# Designing a nanobody against an expressed protein from Pelagomonadales

The target, an expressed protein from Pelagomonadales (possibly a single domain of it): MYHLDDDNRYIMVMGVGPEGSDGNYTSFAPFQIPIEYDYDVLDLKHIIQAQLGFDPDDINLRCAGDFRPDESKMGPIFGRWFKEGWHMQASVYPKGWKSALEKWREENSK

The starting nanobody, numbered sequentially along its chain: QVKLEESGGGLVQAGGSLRLSCAASGSTSIVKLMGWFRQAPGKEREFVADIYLKLGITYYADSVKGRFTIYRDNYKNTVYLQMNSLKPEDTAVYYCNAKYRKGSPEYWGQGTQVTVSS

In silico complex, binder last:
């Protein structure tokens, strides 16, 4: 019978949060959270809200190379990586995030 | 459609306790958040407490932290609000609220009156 010493699965949360009152994106220290196979992105957003105060409607999550809708499940997103307990990451982006180049282009298009 | 039925309101003296209940029925698979708002006469409806049902994560308004506890029934789509150390300023109609997430369509109960006398 197969048994792991640590049956828990974890995901690293990192990135930047929504703009604060000063107009800058909110920095935060990366942290791990425990996850289950059937957690979805909305579950993660609520854990992030409990930890950091970011409104789920103000952020998007990128997992395994793609932005994921709220109903996407951790197990299907990560596949073998979830099964094997390998490094998994959710990258936090503010809603409406734009790269520095995209911001420059918009400011200079007029 | 989701229907919400509140119960447990009433008249209580200051320092007393009440427990509100809210039972959800209908298309409850789309409900992820349940909670309570309240509205005193002449005031806007204000947030009291929420619970994210799947994970049991709770949120409280500052005015009720340490006095009120929201919790869920593990086997039913029912949430409770235990209200302790009640004050006259807690007097309001308390409304149960349910939704998939913030910003999604919300479902509301008809409200239950809580009156705290001096």
């Amino acid at each position: 019978m197969y048994h792991l010493d640590d049956d828990n699965r974890y995901i690293m949360v990192m990135g930047v949060g929504p703009e604060g009152s000063d107009g800058n994106y909110t920095s935060f220290a990366p942290f791990q959270i425990p996850i289950e196979y059937d957690y979805d992105v909305l579950d993660l957003k609520h854990i992030i809200q409990a930890q950091l105060g970011f409104d789920p409607d103000d952020i998007n999550l990128r997992c395994a190379g793609d932005f994921r809708p709220d109903e996407s499940k951790m197990g299907p997103i990560f596949g073998r990586w979830f099964k094997e307990g390998w490094h998994m990451q959710a990258s936090v982006y503010p809603k409406g995030w734009k790269s520095a180049l995209e911001k420059w282009r918009e400011e200079n298009s007029k | 459609q989701v229907k919400l039925e509140e119960s447990g309101g009433g008249l209580v003296q200051a320092g007393g306790s009440l427990r509100l209940s809210c039972a959800a029925s209908g298309s409850t698979s789309i409900v992820k958040l349940m909670g309570w708002f309240r509205q005193a006469p002449g005031k806007e409806r204000e947030f009291v407490a929420d619970i994210y049902l799947k994970l049991g994560i709770t949120y409280y308004a500052d005015s009720v932290k340490g006095r009120f506890t929201i919790y869920r029934d593990n086997y039913k789509n029912t949430v409770y609000l235990q209200m302790n150390s009640l004050k006259p300023e807690d007097t309001a109609v308390y409304y149960c609220n349910a939704k998939y997430r913030k910003g999604s369509p919300e479902y509301w109960g008809q409200g239950t009156q809580v009156t705290v006398s001096s």

No structure or binding effect described here was measured; all are computed predictions.

## 1. Y59N + G103V

The Y59N + G103V form was predicted to bind worse than its parent, the starting design. In CDR2, Y59 had hydrogen-bonded to target H46 and rested against Q49, whereas the shorter asparagine only grazed Q49. In CDR3, valine lost the faint contact of G103 with target D57. Binder L33, Y52 and Y100 also lost contacts. Neither replacement could be blamed alone, and both were dropped.

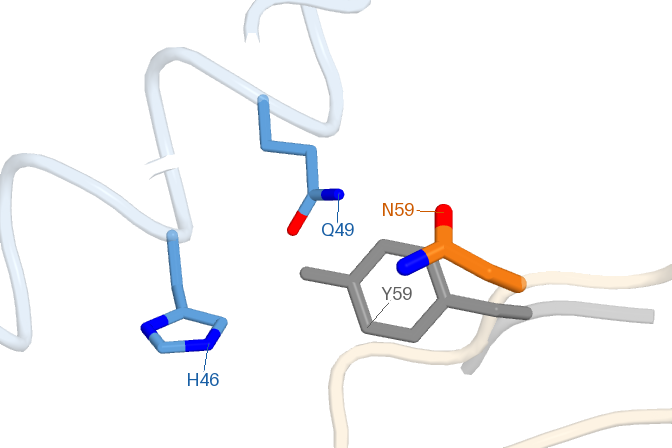
Y59N beside target H46 and Q49, with the old side chain in gray, the new one in orange and target residues in blue. Only one of the repeated predictions is pictured each time, with dashes for its possible hydrogen bonds; some don't hold up in repeat predictions, and the text doesn't count them.

## 2. K32R + P105N

K32R + P105N was expected to raise affinity, and this design became the parent. In CDR1, K32 had only brushed target D40 and L42. Arginine, with its longer reach and broad charged tip, formed salt bridges with D40 and D43 and lay against L42. Position 105 in CDR3 made no lasting contact either way, so arginine was the likelier cause, though it was not tested alone.

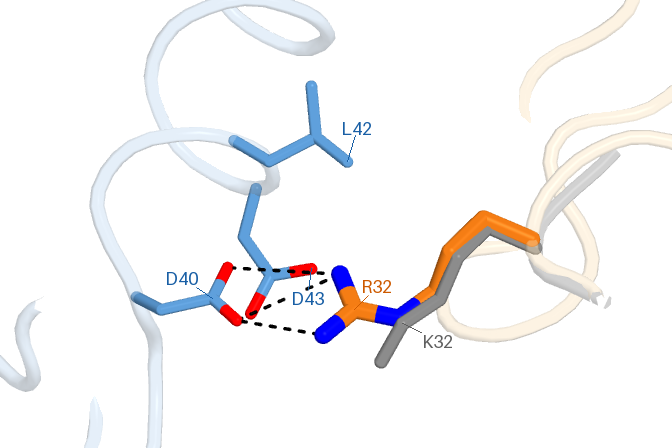
K32R with target D40, L42 and D43.

## 3. I57Q

The modelled interface after I57Q was far less stable, and the replacement was discarded. Binder I57, in CDR2, had nestled against H46, I47 and A50 on a target helix; with glutamine, no reliable binding arrangement emerged. A polar amide was probably a poor match for this largely nonpolar patch.

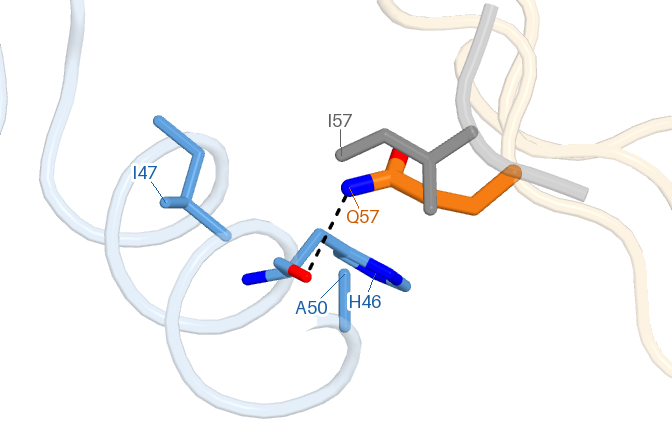
I57Q with target H46, I47 and A50.

## 4. Y59S + K99R

Y59S + K99R impaired predicted binding and was not kept. Y59 had both packed against and hydrogen-bonded to target H46 and Q49, but serine held neither, and binder Y52 lost touch with target L42. Position 99 in CDR3 had no stable contact as lysine or arginine. Losing the tyrosine plausibly mattered in this pose, although the pair left that unproven.

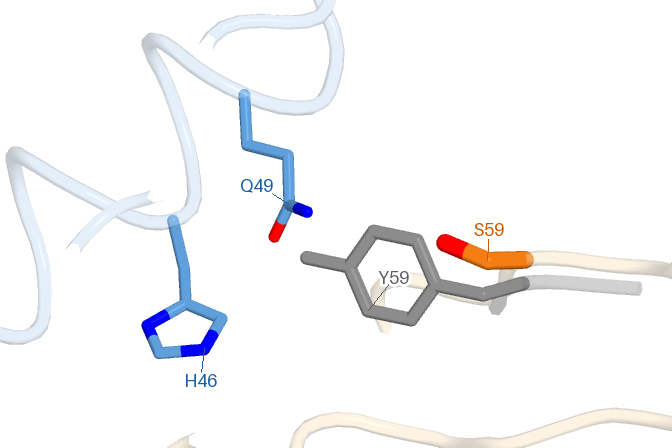
Y59S with target H46 and Q49.

## 5. L33S

The binder was changed by L33S, and the predicted result was stronger binding. The CDR1 leucine had leaned on target H46; serine made no lasting contact, and the binder shifted. Its R32 left target D40 and D43 to lie against H46 and pair with D57, while its K54 traded a backbone hydrogen bond to target D38 for a salt bridge with D40. Removing bulk may have allowed a better fit. This design became the parent.

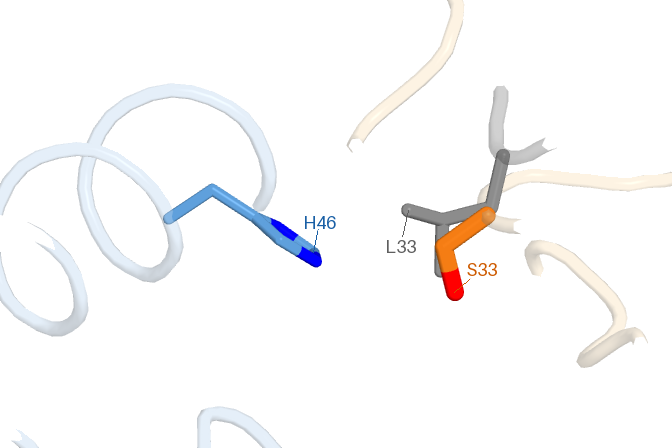
L33S with target H46.

## 6. Y59F

The Y59F form performed on a par with the parent in the predictions. In the shifted pose, Y59 lay against target Q49 and G53 without hydrogen bonds. Phenylalanine contacted H46, Q49 and A50, suggesting that the hydroxyl was dispensable here. Tyrosine was retained.

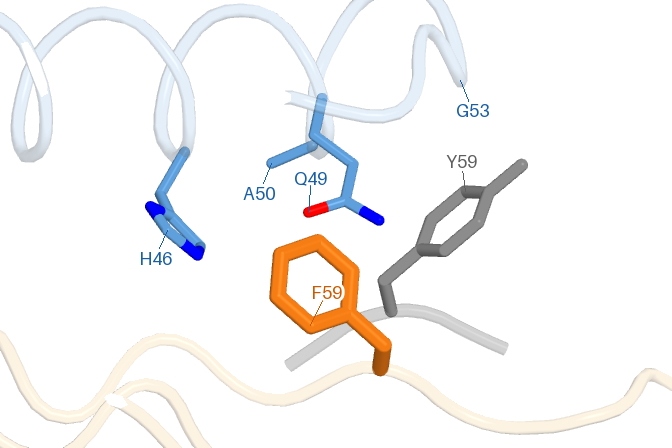
Y59F with target H46, Q49, A50 and G53.

## 7. K99R

K99R was expected to lower affinity and was rejected. In this parent, K99 formed a salt bridge with target D57, which arginine did not maintain. The binder moved, and its R32 and K54 returned to earlier partners, target D40 and the D38 backbone respectively. Although the charge was conserved, the replacement seemed to undo part of the rearrangement that followed L33S.

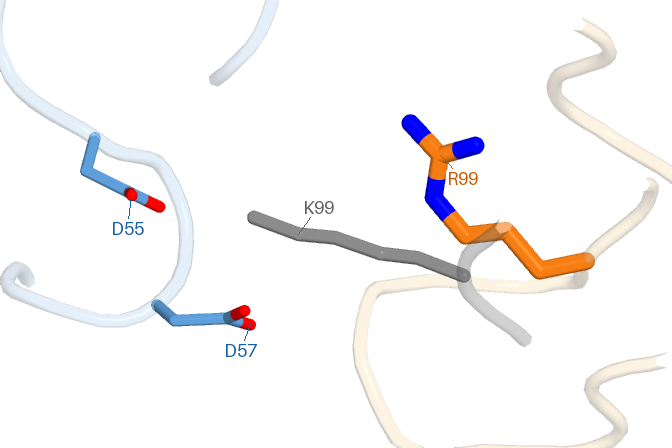
K99R with target D55 and D57.

## 8. E106K

The interface after E106K was predicted to be more stable, making this design the parent. Neither side chain at this CDR3 position had a persistent target contact, so contacts did not explain the gain. Exchanging a negative charge for a positive one may have suited the aspartate-rich target surface at longer range.

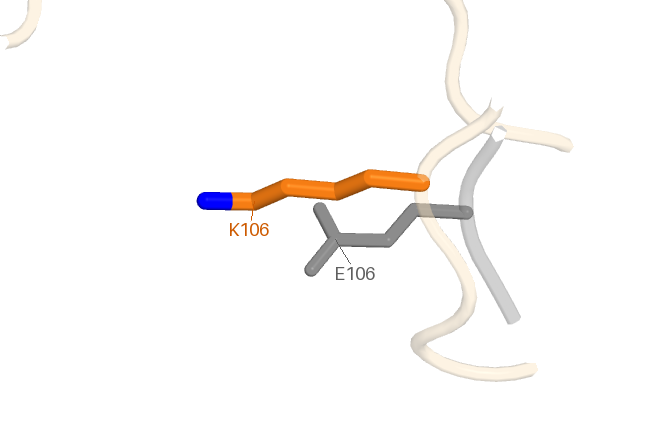
E106K, with no target residue near enough to be drawn.

## 9. Y52F

Y52F severely impaired predicted binding and was discarded. In CDR2, Y52 had packed against target L42, D43 and H46 and hydrogen-bonded to D43. Phenylalanine lacks only the hydroxyl, yet the complex could no longer be modelled with confidence. That hydrogen bond therefore appeared to be an anchor.

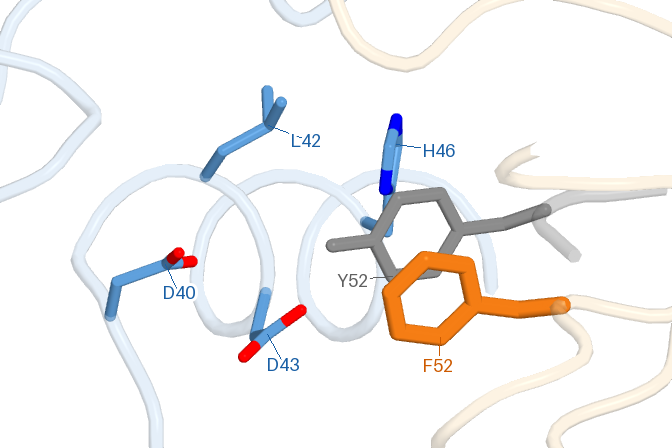
Y52F with target D40, L42, D43 and H46.

## 10. K99R

The binder was again changed by K99R, now with K106 present, and no net effect on binding was predicted. Arginine preserved the salt bridge to target D57 and added one to D55, while binder R101 gained contact with target L42. The extra contacts brought no evident advantage, so lysine stayed. The contrast with trial 7 suggested that a replacement's effect can depend on its parent.

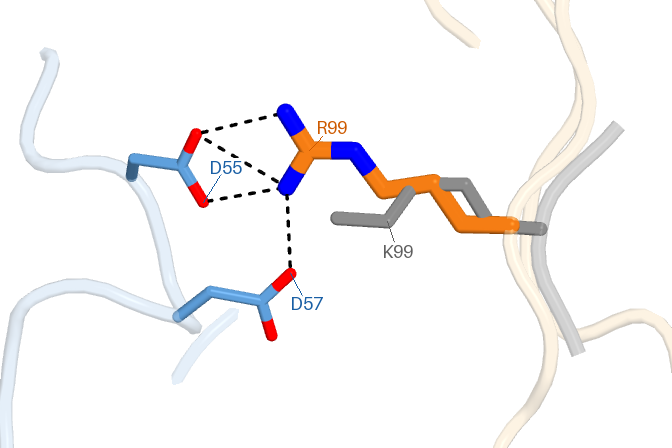
K99R with target D55 and D57.

## 11. Y52K

The Y52K form was predicted to bind far worse than the parent and was dropped. No dependable pose was found. Lysine could in principle pair with target D43, but it lacks the ring that tyrosine laid against L42 and H46. Together with Y52F, this implied that the site needed both ring and hydroxyl.

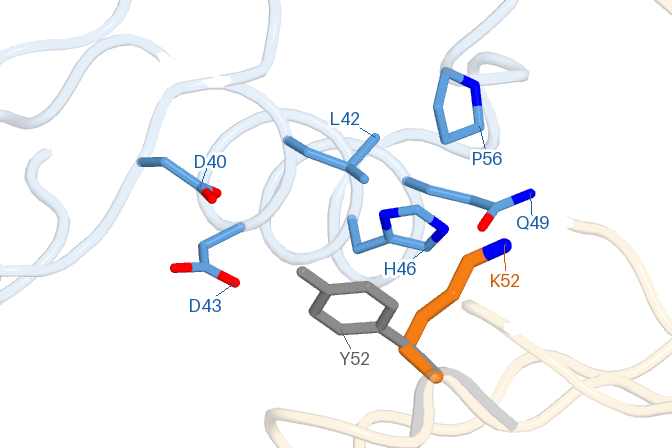
Y52K, laid onto the parent's pose, with target D40, L42, D43, H46, Q49 and P56.

## 12. Y59S + K99R

Y59S + K99R was expected to leave this parent's affinity intact. Serine gave up target G53 but kept Q49 and hydrogen-bonded to the A50 backbone, while R99 paired with target D55 and D57. Binder R32 and I57 lost their packing against target H46, though R32 hydrogen-bonded to it instead. Unlike in trial 4, Y59 had no hydrogen bonds to lose, which may explain the tolerance. The parent stood.

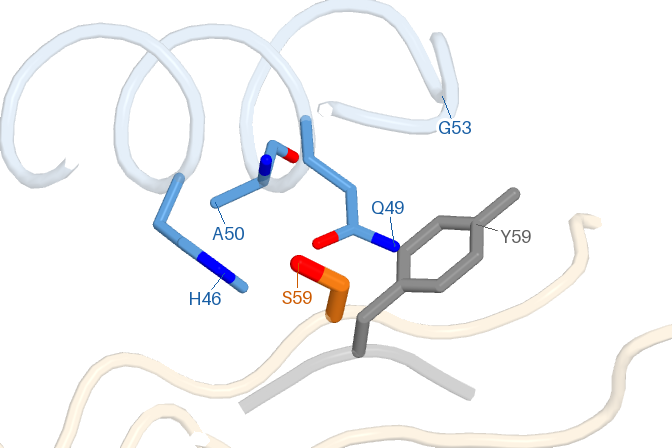
Y59S with target H46, Q49, A50 and G53.

## 13. M34I

The modelled interface after M34I was about as stable as before. Neither residue at this CDR1 position engaged the target, and one hydrophobic side chain apparently served as well as the other. Methionine was retained.

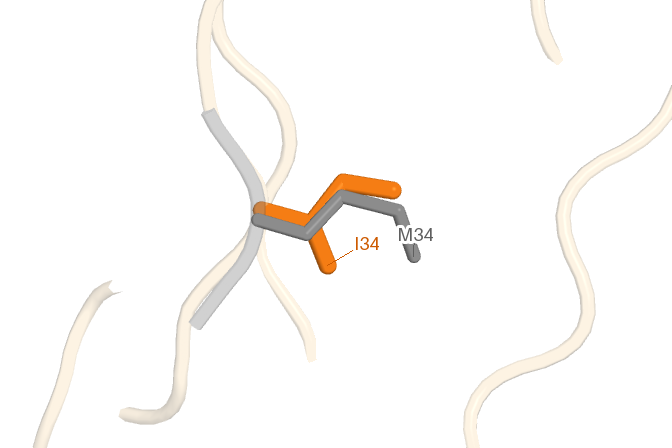
M34I, with no target residue near enough to be drawn.

## 14. G56N + K99R

G56N + K99R had no appreciable effect on predicted binding, and the parent was kept. Binder position 56, in CDR2, made no sustained contact as glycine or asparagine. R99 again reached target D55 as well as D57, so the result echoed trial 10 and suggested that asparagine added little.

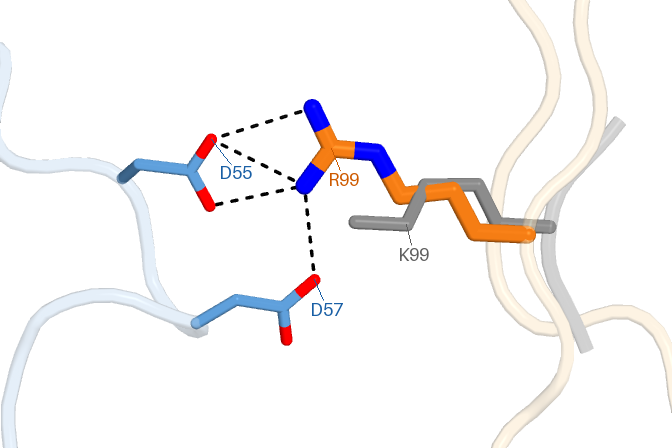
K99R with target D55 and D57.

## 15. G56N + Y59S

The binder was changed by G56N + Y59S, with no net change in predicted binding. N56 again found no partner, and S59 touched target Q49 and hydrogen-bonded to the A50 backbone. Binder K99 lost its salt bridge with target D57, but binder K54 was no longer close to the like-charged target K73. These changes may have offset each other. Neither replacement was kept.

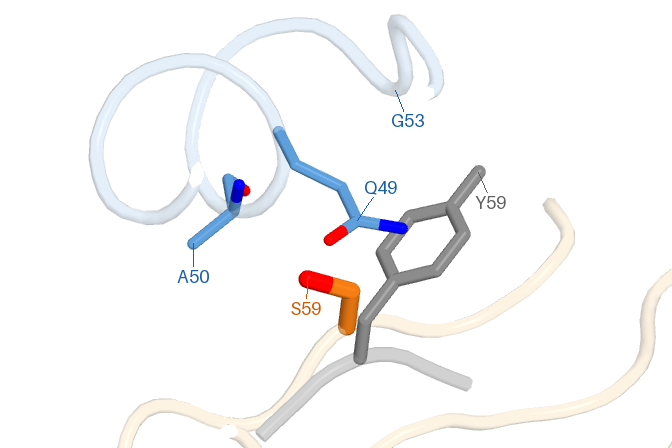
Y59S with target Q49, A50 and G53.

## 16. R32I

The R32I form performed worse than the parent in the predictions and was rejected. Isoleucine kept the contact with target L42 but lost both the packing against H46 and the salt bridge with D57. A short hydrophobic side chain seemed to do only part of arginine's job.

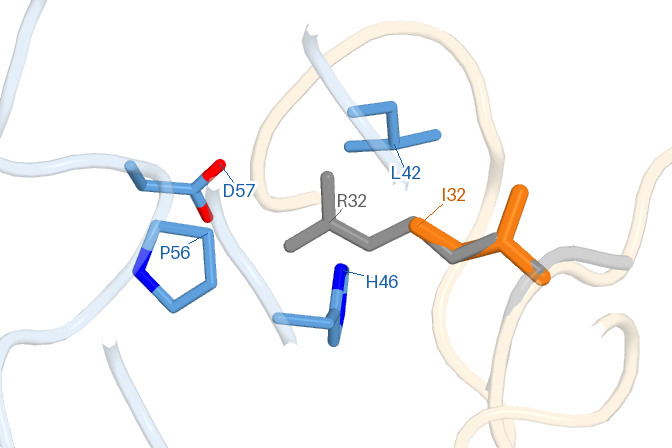
R32I with target L42, H46, P56 and D57.

## The final design and what the target favors

The best design came from trial 8 and carried K32R + L33S + P105N + E106K. It was predicted to bind far better than the starting nanobody, with a confidently modelled interface.

Its sequence: QVKLEESGGGLVQAGGSLRLSCAASGSTSIVRSMGWFRQAPGKEREFVADIYLKLGITYYADSVKGRFTIYRDNYKNTVYLQMNSLKPEDTAVYYCNAKYRKGSNKYWGQGTQVTVSS

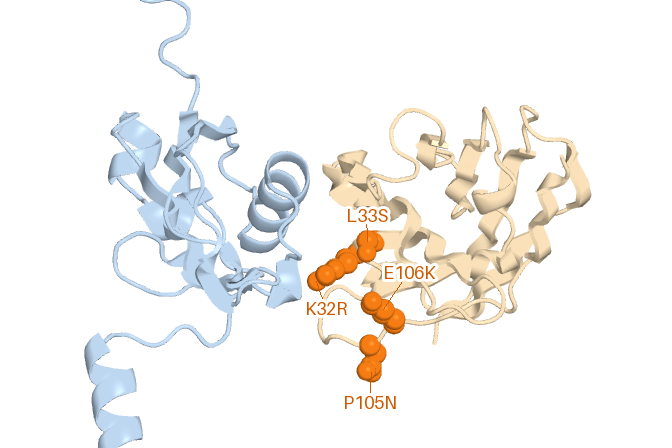
The final complex, with the target in pale blue, the binder in pale orange and side chains that differ from the start as orange spheres.

The predictions favored a binder that covered the target helix bearing L42, D43, H46 and I47 and met the surrounding aspartates with positive charge. CDR2 supplied the core: tyrosine at 52, for its ring and its hydrogen bond to target D43, and nonpolar isoleucine at 57, against target H46 and I47. Binder L55 and K54, never varied, added packing on target Y39 and salt bridges to D40 and D43, respectively.

Around that core, the models preferred arginine at binder position 32 and lysine at 99, both paired with target D57; arginine at 99 was at best equivalent. Small serine was favored over leucine at 33, and lysine over glutamate at 106. Position 59 tolerated phenylalanine or serine in the later pose, and the replacements tried at 34 and 56 made little difference.

The changes to avoid, by these predictions, were removing the hydroxyl or ring of binder Y52, putting a polar side chain such as glutamine in place of I57, and exchanging R32 for a short hydrophobic residue.